Q: The target is a HEPN domain-containing protein: MFDPSDFLDLARELGKNNEARIRTAVGRAYYASFLAIRNSMAIEEKTPEVHRTVLSMLYKKNAVIANKLHYLRRQRNIADYDTKLAMGADDADKAVKLAEEITEWRG

The starting minibinder is: QNPRVVELPGGWLLVYDEQGLRLVNVDDPDQEIIYLTEENAARYEREQLERYGIDLAKAIAEALQ

Modelled complex:
Amino acid sequence: MFDPSDFLDLARELGKNNEARIRTAVGRAYYASFLAIRNSMAIEEKTPEVHRTVLSMLYKKNAVIANKLHYLRRQRNIADYDTKLAMGADDADKAVKLAEEITEWRG
Amino acid sequence: QNPRVVELPGGWLLVYDEQGLRLVNVDDPDQEIIYLTEENAARYEREQLERYGIDLAKAIAEALQ
Repeated sequence: MFDPSDFLDLARELGKNNEARIRTAVGRAYYASFLAIRNSMAIEEKTPEVHRTVLSMLYKKNAVIANKLHYLRRQRNIADYDTKLAMGADDADKAVKLAEEITEWRG
Repeated sequence: QNPRVVELPGGWLLVYDEQGLRLVNVDDPDQEIIYLTEENAARYEREQLERYGIDLAKAIAEALQ
């Protein structure tokens, strides 16, 4: 069984000496967080809409953690699709820190 | 303590808790969180009505009850 914390481990281990690795780390931090929350809620929906479902339900339970997940989701979308914005090492560091805070939350 | 959440059309949520009142869009990952203040509320009320047909003033009243 895959443990979402392995994505967080990867995000921590990626070097920050080129932007592709930085963007990858941001993406893995988001998925570590999203999967941890989804699993804690026992959501088994397999469609792309599950991202909105998880975030919406999280807002009803803990808006502080939900804000962090919302920010990470936005950063992952930038990392995956926005070639006009630069992402630097501090973006990866912040993403990892937020993912740690989210995955440590005991809902 | 659960936050107060008002669901709005277009994927918008109006969320109220100890950190204040804010709009989030769960359908649009590019949309940043909008923290509502006395200084910006009128602008967002106008924009939400014009773009989405949302009566934000009414939603705010519901969230604060």

A: All the structures and binding outcomes here are computed predictions, and none is a measurement.

Q: The first step is E32L, at a binder loop residue resting against the target's R74. Suppose it were present. Would this become a poorer binder?

A: No, it is predicted to be about as good, so the start remains the working design. Leucine also rests against R74, suggesting that the negative charge is dispensable here.

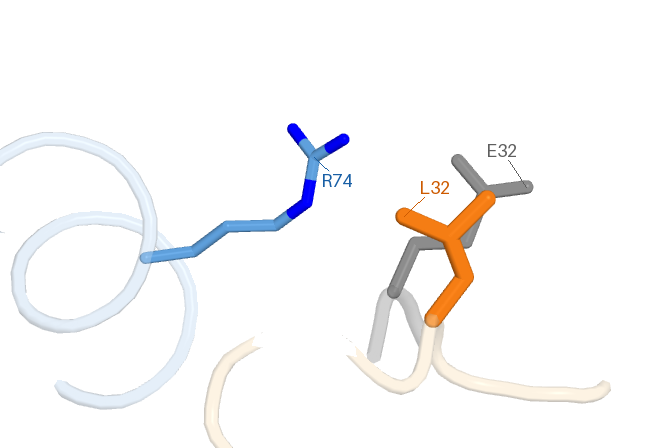
E32L beside target R74, with the old side chain gray, the new one orange and target residues blue. Only one of the repeated predictions is pictured each time, with dashes for its possible hydrogen bonds; only those that persist from model to model count as bonds in the text.

Q: The binder's L13, on strand 2, lies against target Y59. After L13I, with E32N beside target R74, does it bind more or less avidly?

A: Less avidly, the prediction suggests, and neither substitution stays. No reliable bound arrangement emerges, so contacts cannot show which is responsible.

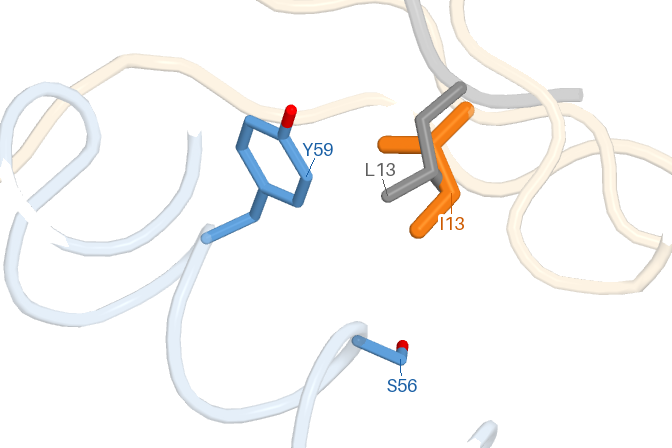
L13I with target S56 and Y59.

Q: The binder's loop residue D30 hydrogen-bonds to target N77 and, through the backbone, to R74. Is D30S worth pursuing?

A: Yes, it is predicted to bind better and joins the working design. Serine keeps the backbone bond but loses the one to N77. A small neutral side chain may be cheaper to shield from water, though the contacts alone don't explain the gain.

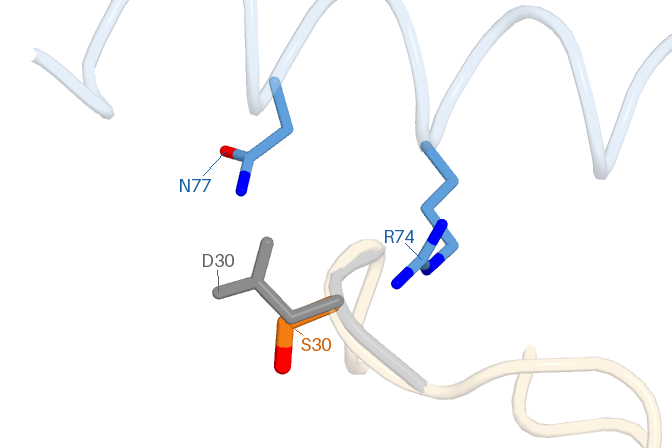
D30S with target R74 and N77.

Q: The binder's V24, on strand 3, touches target Y59, while its L49, in helix 1, has no stable contact. Would V24A with L49R make a poorer binder?

A: No, a better one in the model, and both carry forward. Alanine still reaches Y59, and R49 stays off the interface. Less bulk may let the strand settle against the target, but this step doesn't separate the two effects.

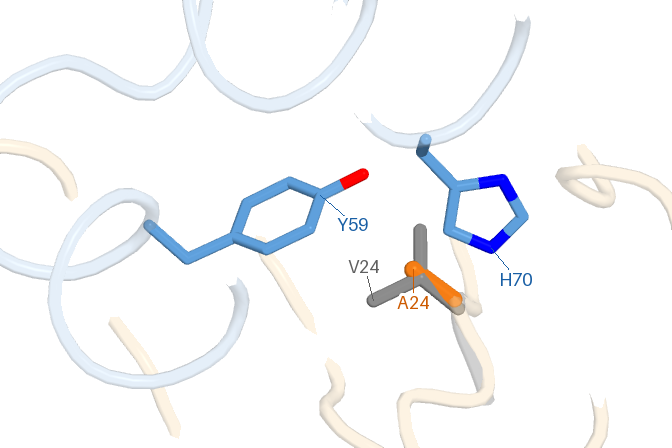
V24A with target Y59 and H70.

Q: Neither the binder's loop residue N2 nor its A61, in helix 2, holds a target contact. Is binding more or less avid after N2P and A61K?

A: More avid, by prediction, so both are kept. P2 grazes target K60, while the binder's new lysine finds no steady partner. Proline might stiffen the start of the chain, though either substitution could be responsible.

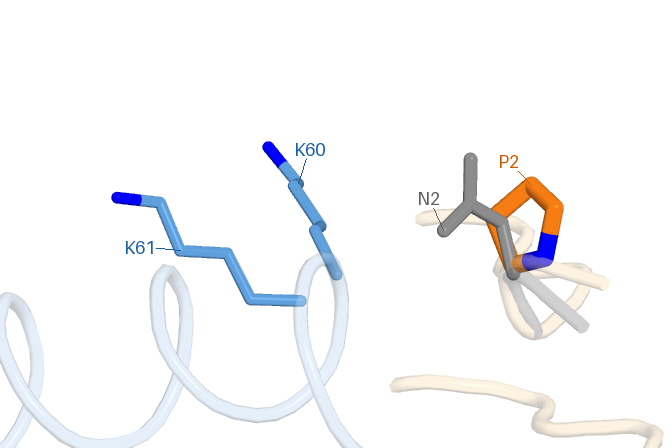
N2P with target K60 and K61.

Q: The binder's V15, on strand 2, sits against target Y59. Is V15I worth pursuing?

A: No, modelled binding is worse, and valine stays. Isoleucine still meets Y59, so its extra methyl group may crowd an already snug fit.

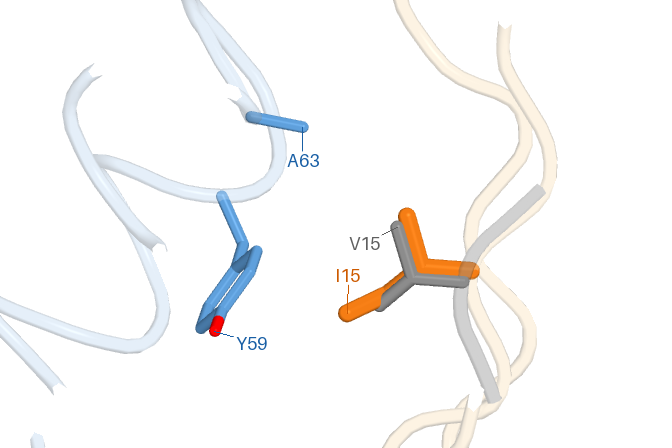
V15I with target Y59 and A63.

Q: On binder strand 3, R22 hydrogen-bonds to target N67, and A24 touches target Y59. Suppose R22K and A24V were present. Would binding suffer?

A: Yes, it is expected to, and the pair is dropped. K22 only brushes N67, while V24 contacts Y59 and target H70. Binder D17 gains contact with target A63, but hydrogen bonds from binder N25 to H70 and binder Y35 to N67 disappear. Valine may displace the strand, or lysine may poorly replace arginine's bonding geometry.

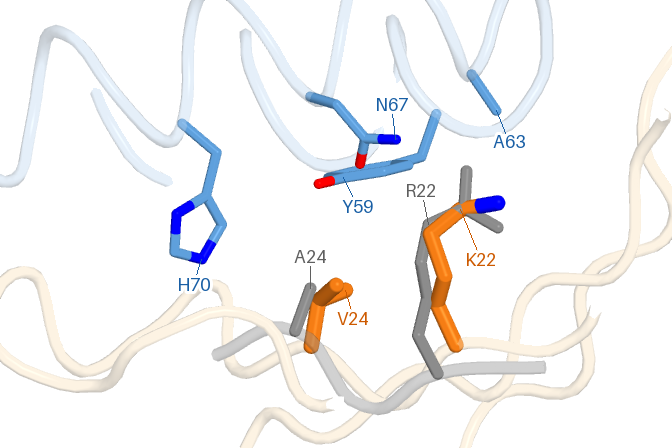
A24V and R22K with target Y59, A63, N67 and H70.

Q: The binder's loop residue I33 lies against target N67 and H70. After I33L, together with V15I beside target Y59, is binding more or less avid?

A: Far less avid in the prediction, so neither is adopted. Both side chains keep their partners, but binder N25 loses its backbone bond to H70. The drop exceeds that for V15I alone, suggesting that leucine's different branching adds to the misfit.

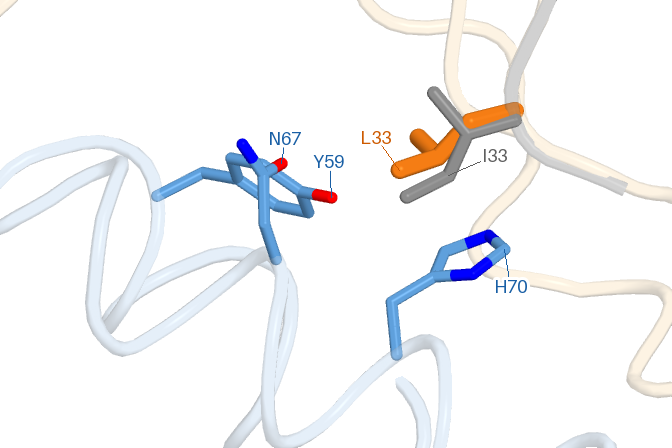
I33L with target Y59, N67 and H70.

Q: The binder's Q31, in a loop, only skims target H70 and R74. Is Q31E worth pursuing?

A: Not for binding, which is predicted to be unchanged, so glutamine stays. Glutamate skims the same residues, probably too loosely for its charge to matter.

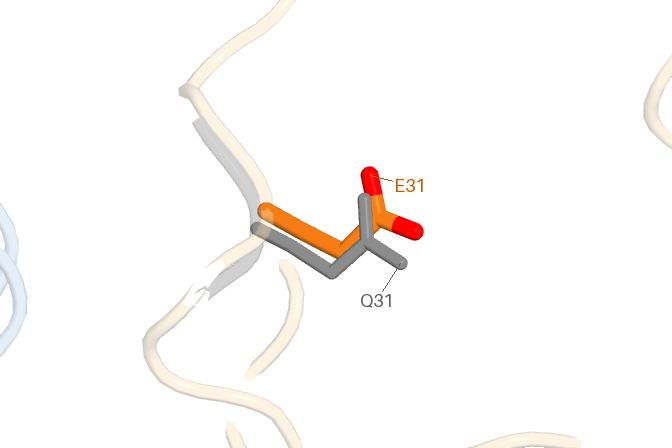
Q31E, with no target residue near enough to be drawn.

Q: Suppose the binder had L13I, where it meets target Y59, and R22S, where it hydrogen-bonds to target N67. Would it be poorer?

A: Yes, far poorer as modelled, and both are set aside. I13 still meets Y59, but S22 hardly reaches N67. Binder Q19 and Y35 also lose their bonds to N67, and binder V5 leaves target K60. Serine may be too short to support that polar cluster, though L13I may share the blame.

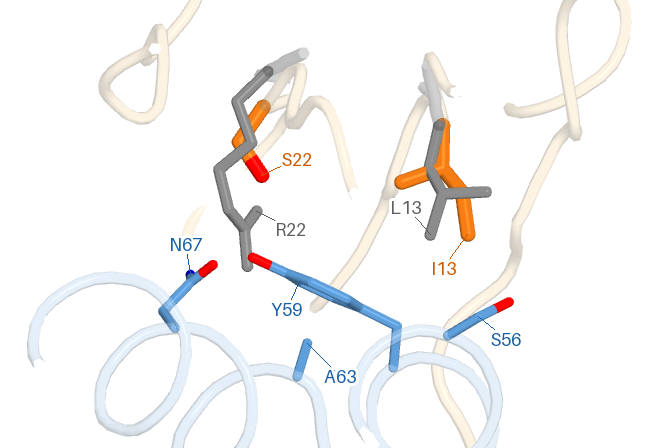
L13I and R22S with target S56, Y59, A63 and N67.

Q: The binder's loop residue Y35 hydrogen-bonds to target N67, and its A42, in helix 1, has no lasting contact. After Y35W and A42E, is binding more or less avid?

A: More avid, the model suggests, and both enter the working design. W35 only grazes N67, E42 has no steady partner, and binder Q19 and R22 lose their bonds to N67. These contacts don't account for the improvement.

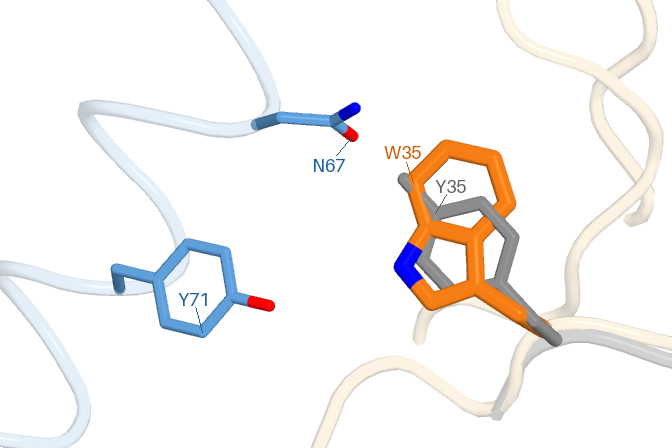
Y35W with target N67 and Y71.

Q: The binder's loop residue Q19 now leans on target V64. Is Q19R worth pursuing?

A: No, predicted binding is worse, so Q19 remains. Arginine scarcely contacts V64, and a long, charged side chain may be a poor match for that nonpolar spot.

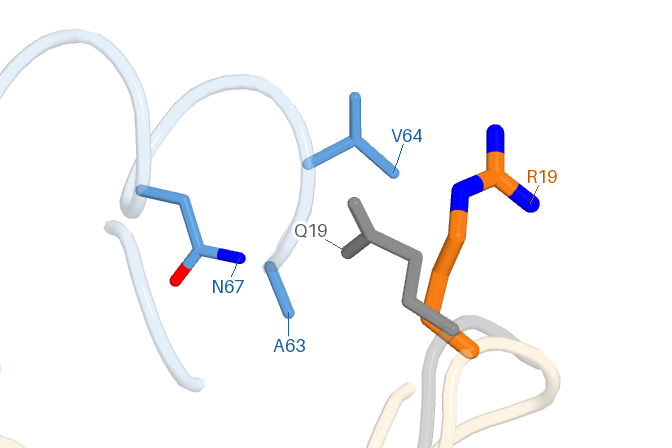
Q19R with target A63, V64 and N67.

Q: Suppose I33V shortened the binder side chain lying against target N67 and H70. Would binding be poorer?

A: No, it is computed to be about as good, and isoleucine stays. Valine keeps H70 but loses N67, while binder L13 picks up target S56. These small shifts may offset each other.

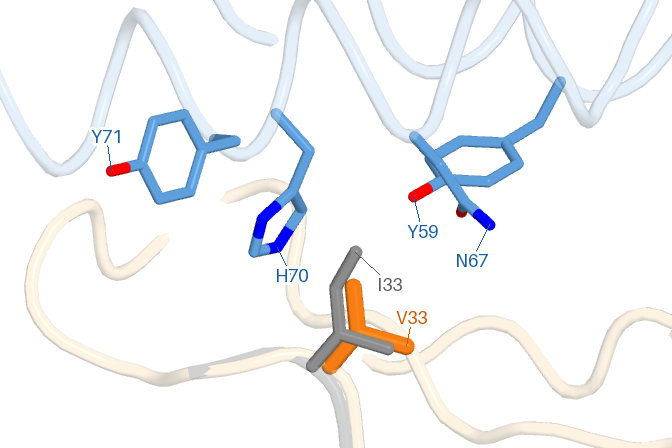
I33V with target Y59, N67, H70 and Y71.

Q: The binder's E7, on strand 1, forms a salt bridge with target K60, and its S30 has a backbone bond to target R74. After E7M and S30T, is binding more or less avid?

A: Less avid, by prediction, and neither is kept. Threonine preserves the backbone bond, while methionine merely brushes target S56 and K60. Losing the charge pair is the likelier cause, although it isn't tested alone.

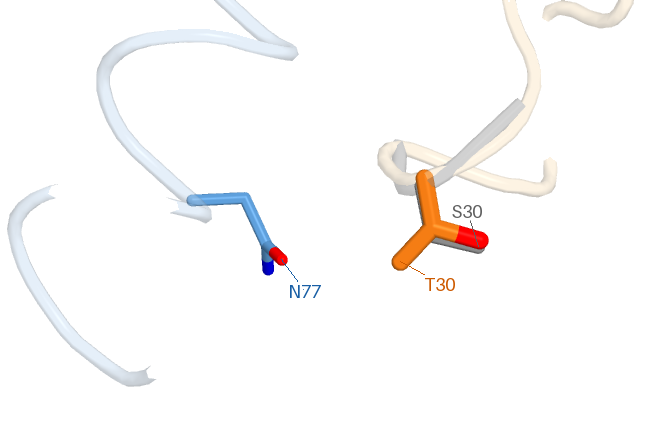
S30T with target N77.

Q: The binder's N25, on strand 3, has a backbone bond to target H70. Is N25T worth pursuing alongside S30N, at the residue bonded to target R74?

A: No, modelled binding is far worse, and the working design stands. Neither new residue holds a contact, and binder P3, V5 and Q19 lose target K61, K60 and V64, respectively. Side chains influence backbone shape, so these may distort the strand and loop enough to shift the whole binder.

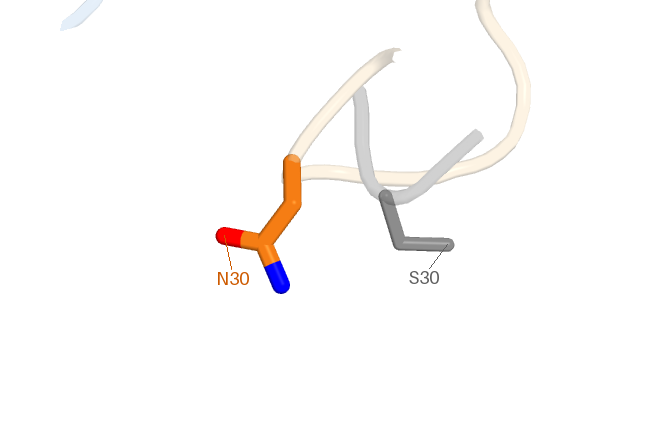
S30N, with the old binder laid onto the new pose and no target residue near enough to be drawn.

Q: The binder's loop residue G11 lightly touches target R52, and its L13 rests on target Y59. Would G11W with L13Q make a poorer binder?

A: Yes, a far poorer one in the prediction, so both are discarded. The model finds no trustworthy placement. Tryptophan may not fit where glycine sits, and glutamine may spoil the nonpolar contact with Y59.

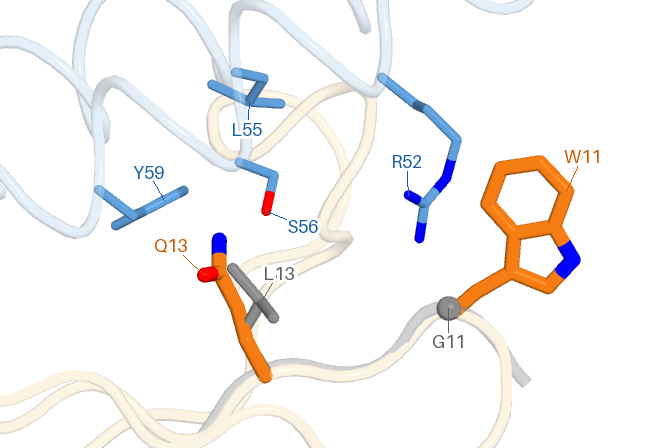
G11W and L13Q laid onto the earlier design's pose, with target R52, L55, S56 and Y59.

Q: The binder's R22 now just grazes target A63 and N67, and its E50, in helix 1, has no stable contact. After R22H and E50A, is binding more or less avid?

A: More avid, as computed, and both carry forward. Histidine nestles against N67 and hydrogen-bonds to it, while A50 stays off the interface. The compact polar ring plausibly suits that amide, though E50A may contribute too.

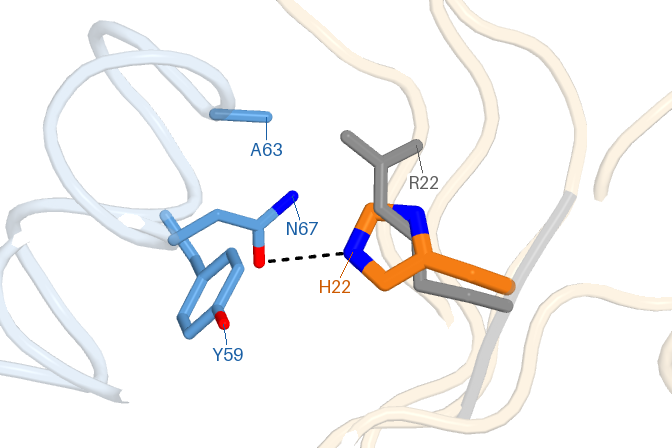
R22H with target Y59, A63 and N67.

Q: In the binder's loops, D17 skims target A63 and V64, while V26 sits among target R52, L55, S56 and Y59 and makes a backbone bond to R73. Is D17F with V26Q worth pursuing?

A: No, it is predicted to bind far worse, and neither stays. There is no dependable complex to inspect. A longer, polar glutamine probably fits valine's niche badly, but the bulky phenylalanine could also interfere.

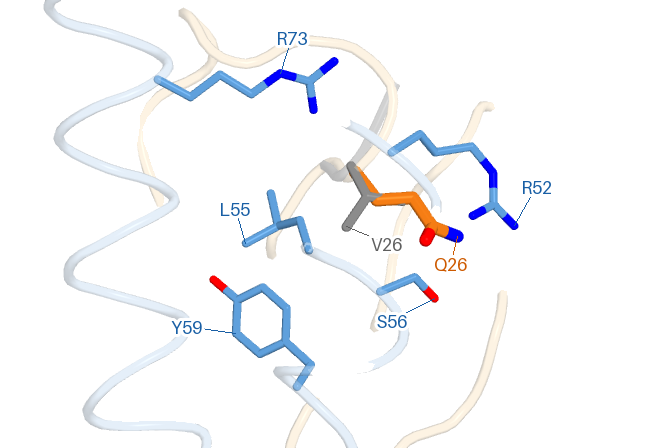
V26Q laid onto the earlier design's pose, with target R52, L55, S56, Y59 and R73.

Q: Suppose the binder had I33V, beside target N67 and H70, plus E38P, at a loop position with no steady contact. Would it be poorer?

A: No, expected binding is about the same, and the working design is unchanged. Valine again keeps only H70, and P38 gains no contact, suggesting that position 33 can spare its contact with N67.

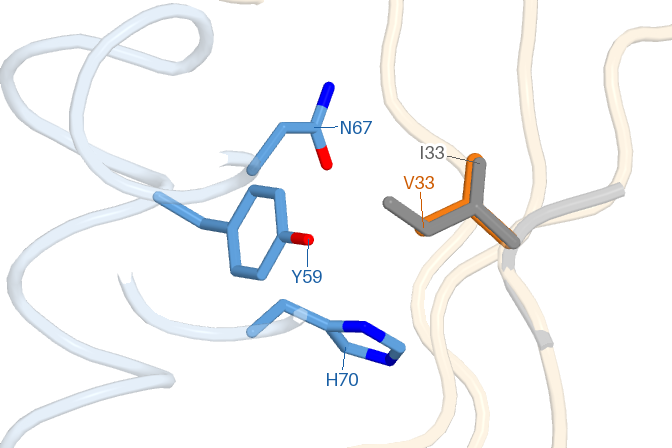
I33V with target Y59, N67 and H70.

Q: Which design is best overall?

A: The one carrying N2P, R22H, V24A, D30S, Y35W, A42E, L49R, E50A and A61K. It is predicted to bind far better than the start, with a confidently modelled interface.

Its sequence is: QPPRVVELPGGWLLVYDEQGLHLANVDDPSQEIIWLTEENAERYEREQRARYGIDLAKAIKEALQ

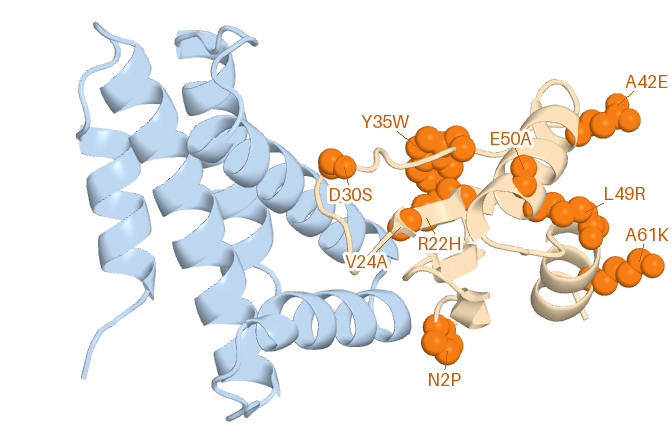
The final complex, with the target pale blue, the binder pale orange and side chains that differ from the start as orange spheres.

Q: What does this target want from a binder?

A: The predictions favor closely fitted nonpolar side chains around target Y59: leucine at binder position 13, valine at 15, alanine at 24 and valine at 26, which also contacts target R52, L55 and S56. Backbone bonds from binder N25 and V26 to target H70 and R73 hold that stretch in place.

Around this center, the binder's acidic E7, D27 and E32 pair with target K60, R52 and R74, although leucine serves about as well at 32. Histidine at binder position 22 appears to suit target N67, and isoleucine or valine at 33 covers target H70. Binder P3 and V5 rest on target K60, Q19 on target V64, and P29 on target R73 and N77. Serine is favored over aspartate at binder position 30.

The predictions argue against isoleucine at binder position 15 and arginine at 19. With less certainty, since the substitutions come in pairs, they also discourage replacing L13 or N25, removing the charge at 7, and placing lysine or serine at 22, glutamine at 26 or leucine at 33.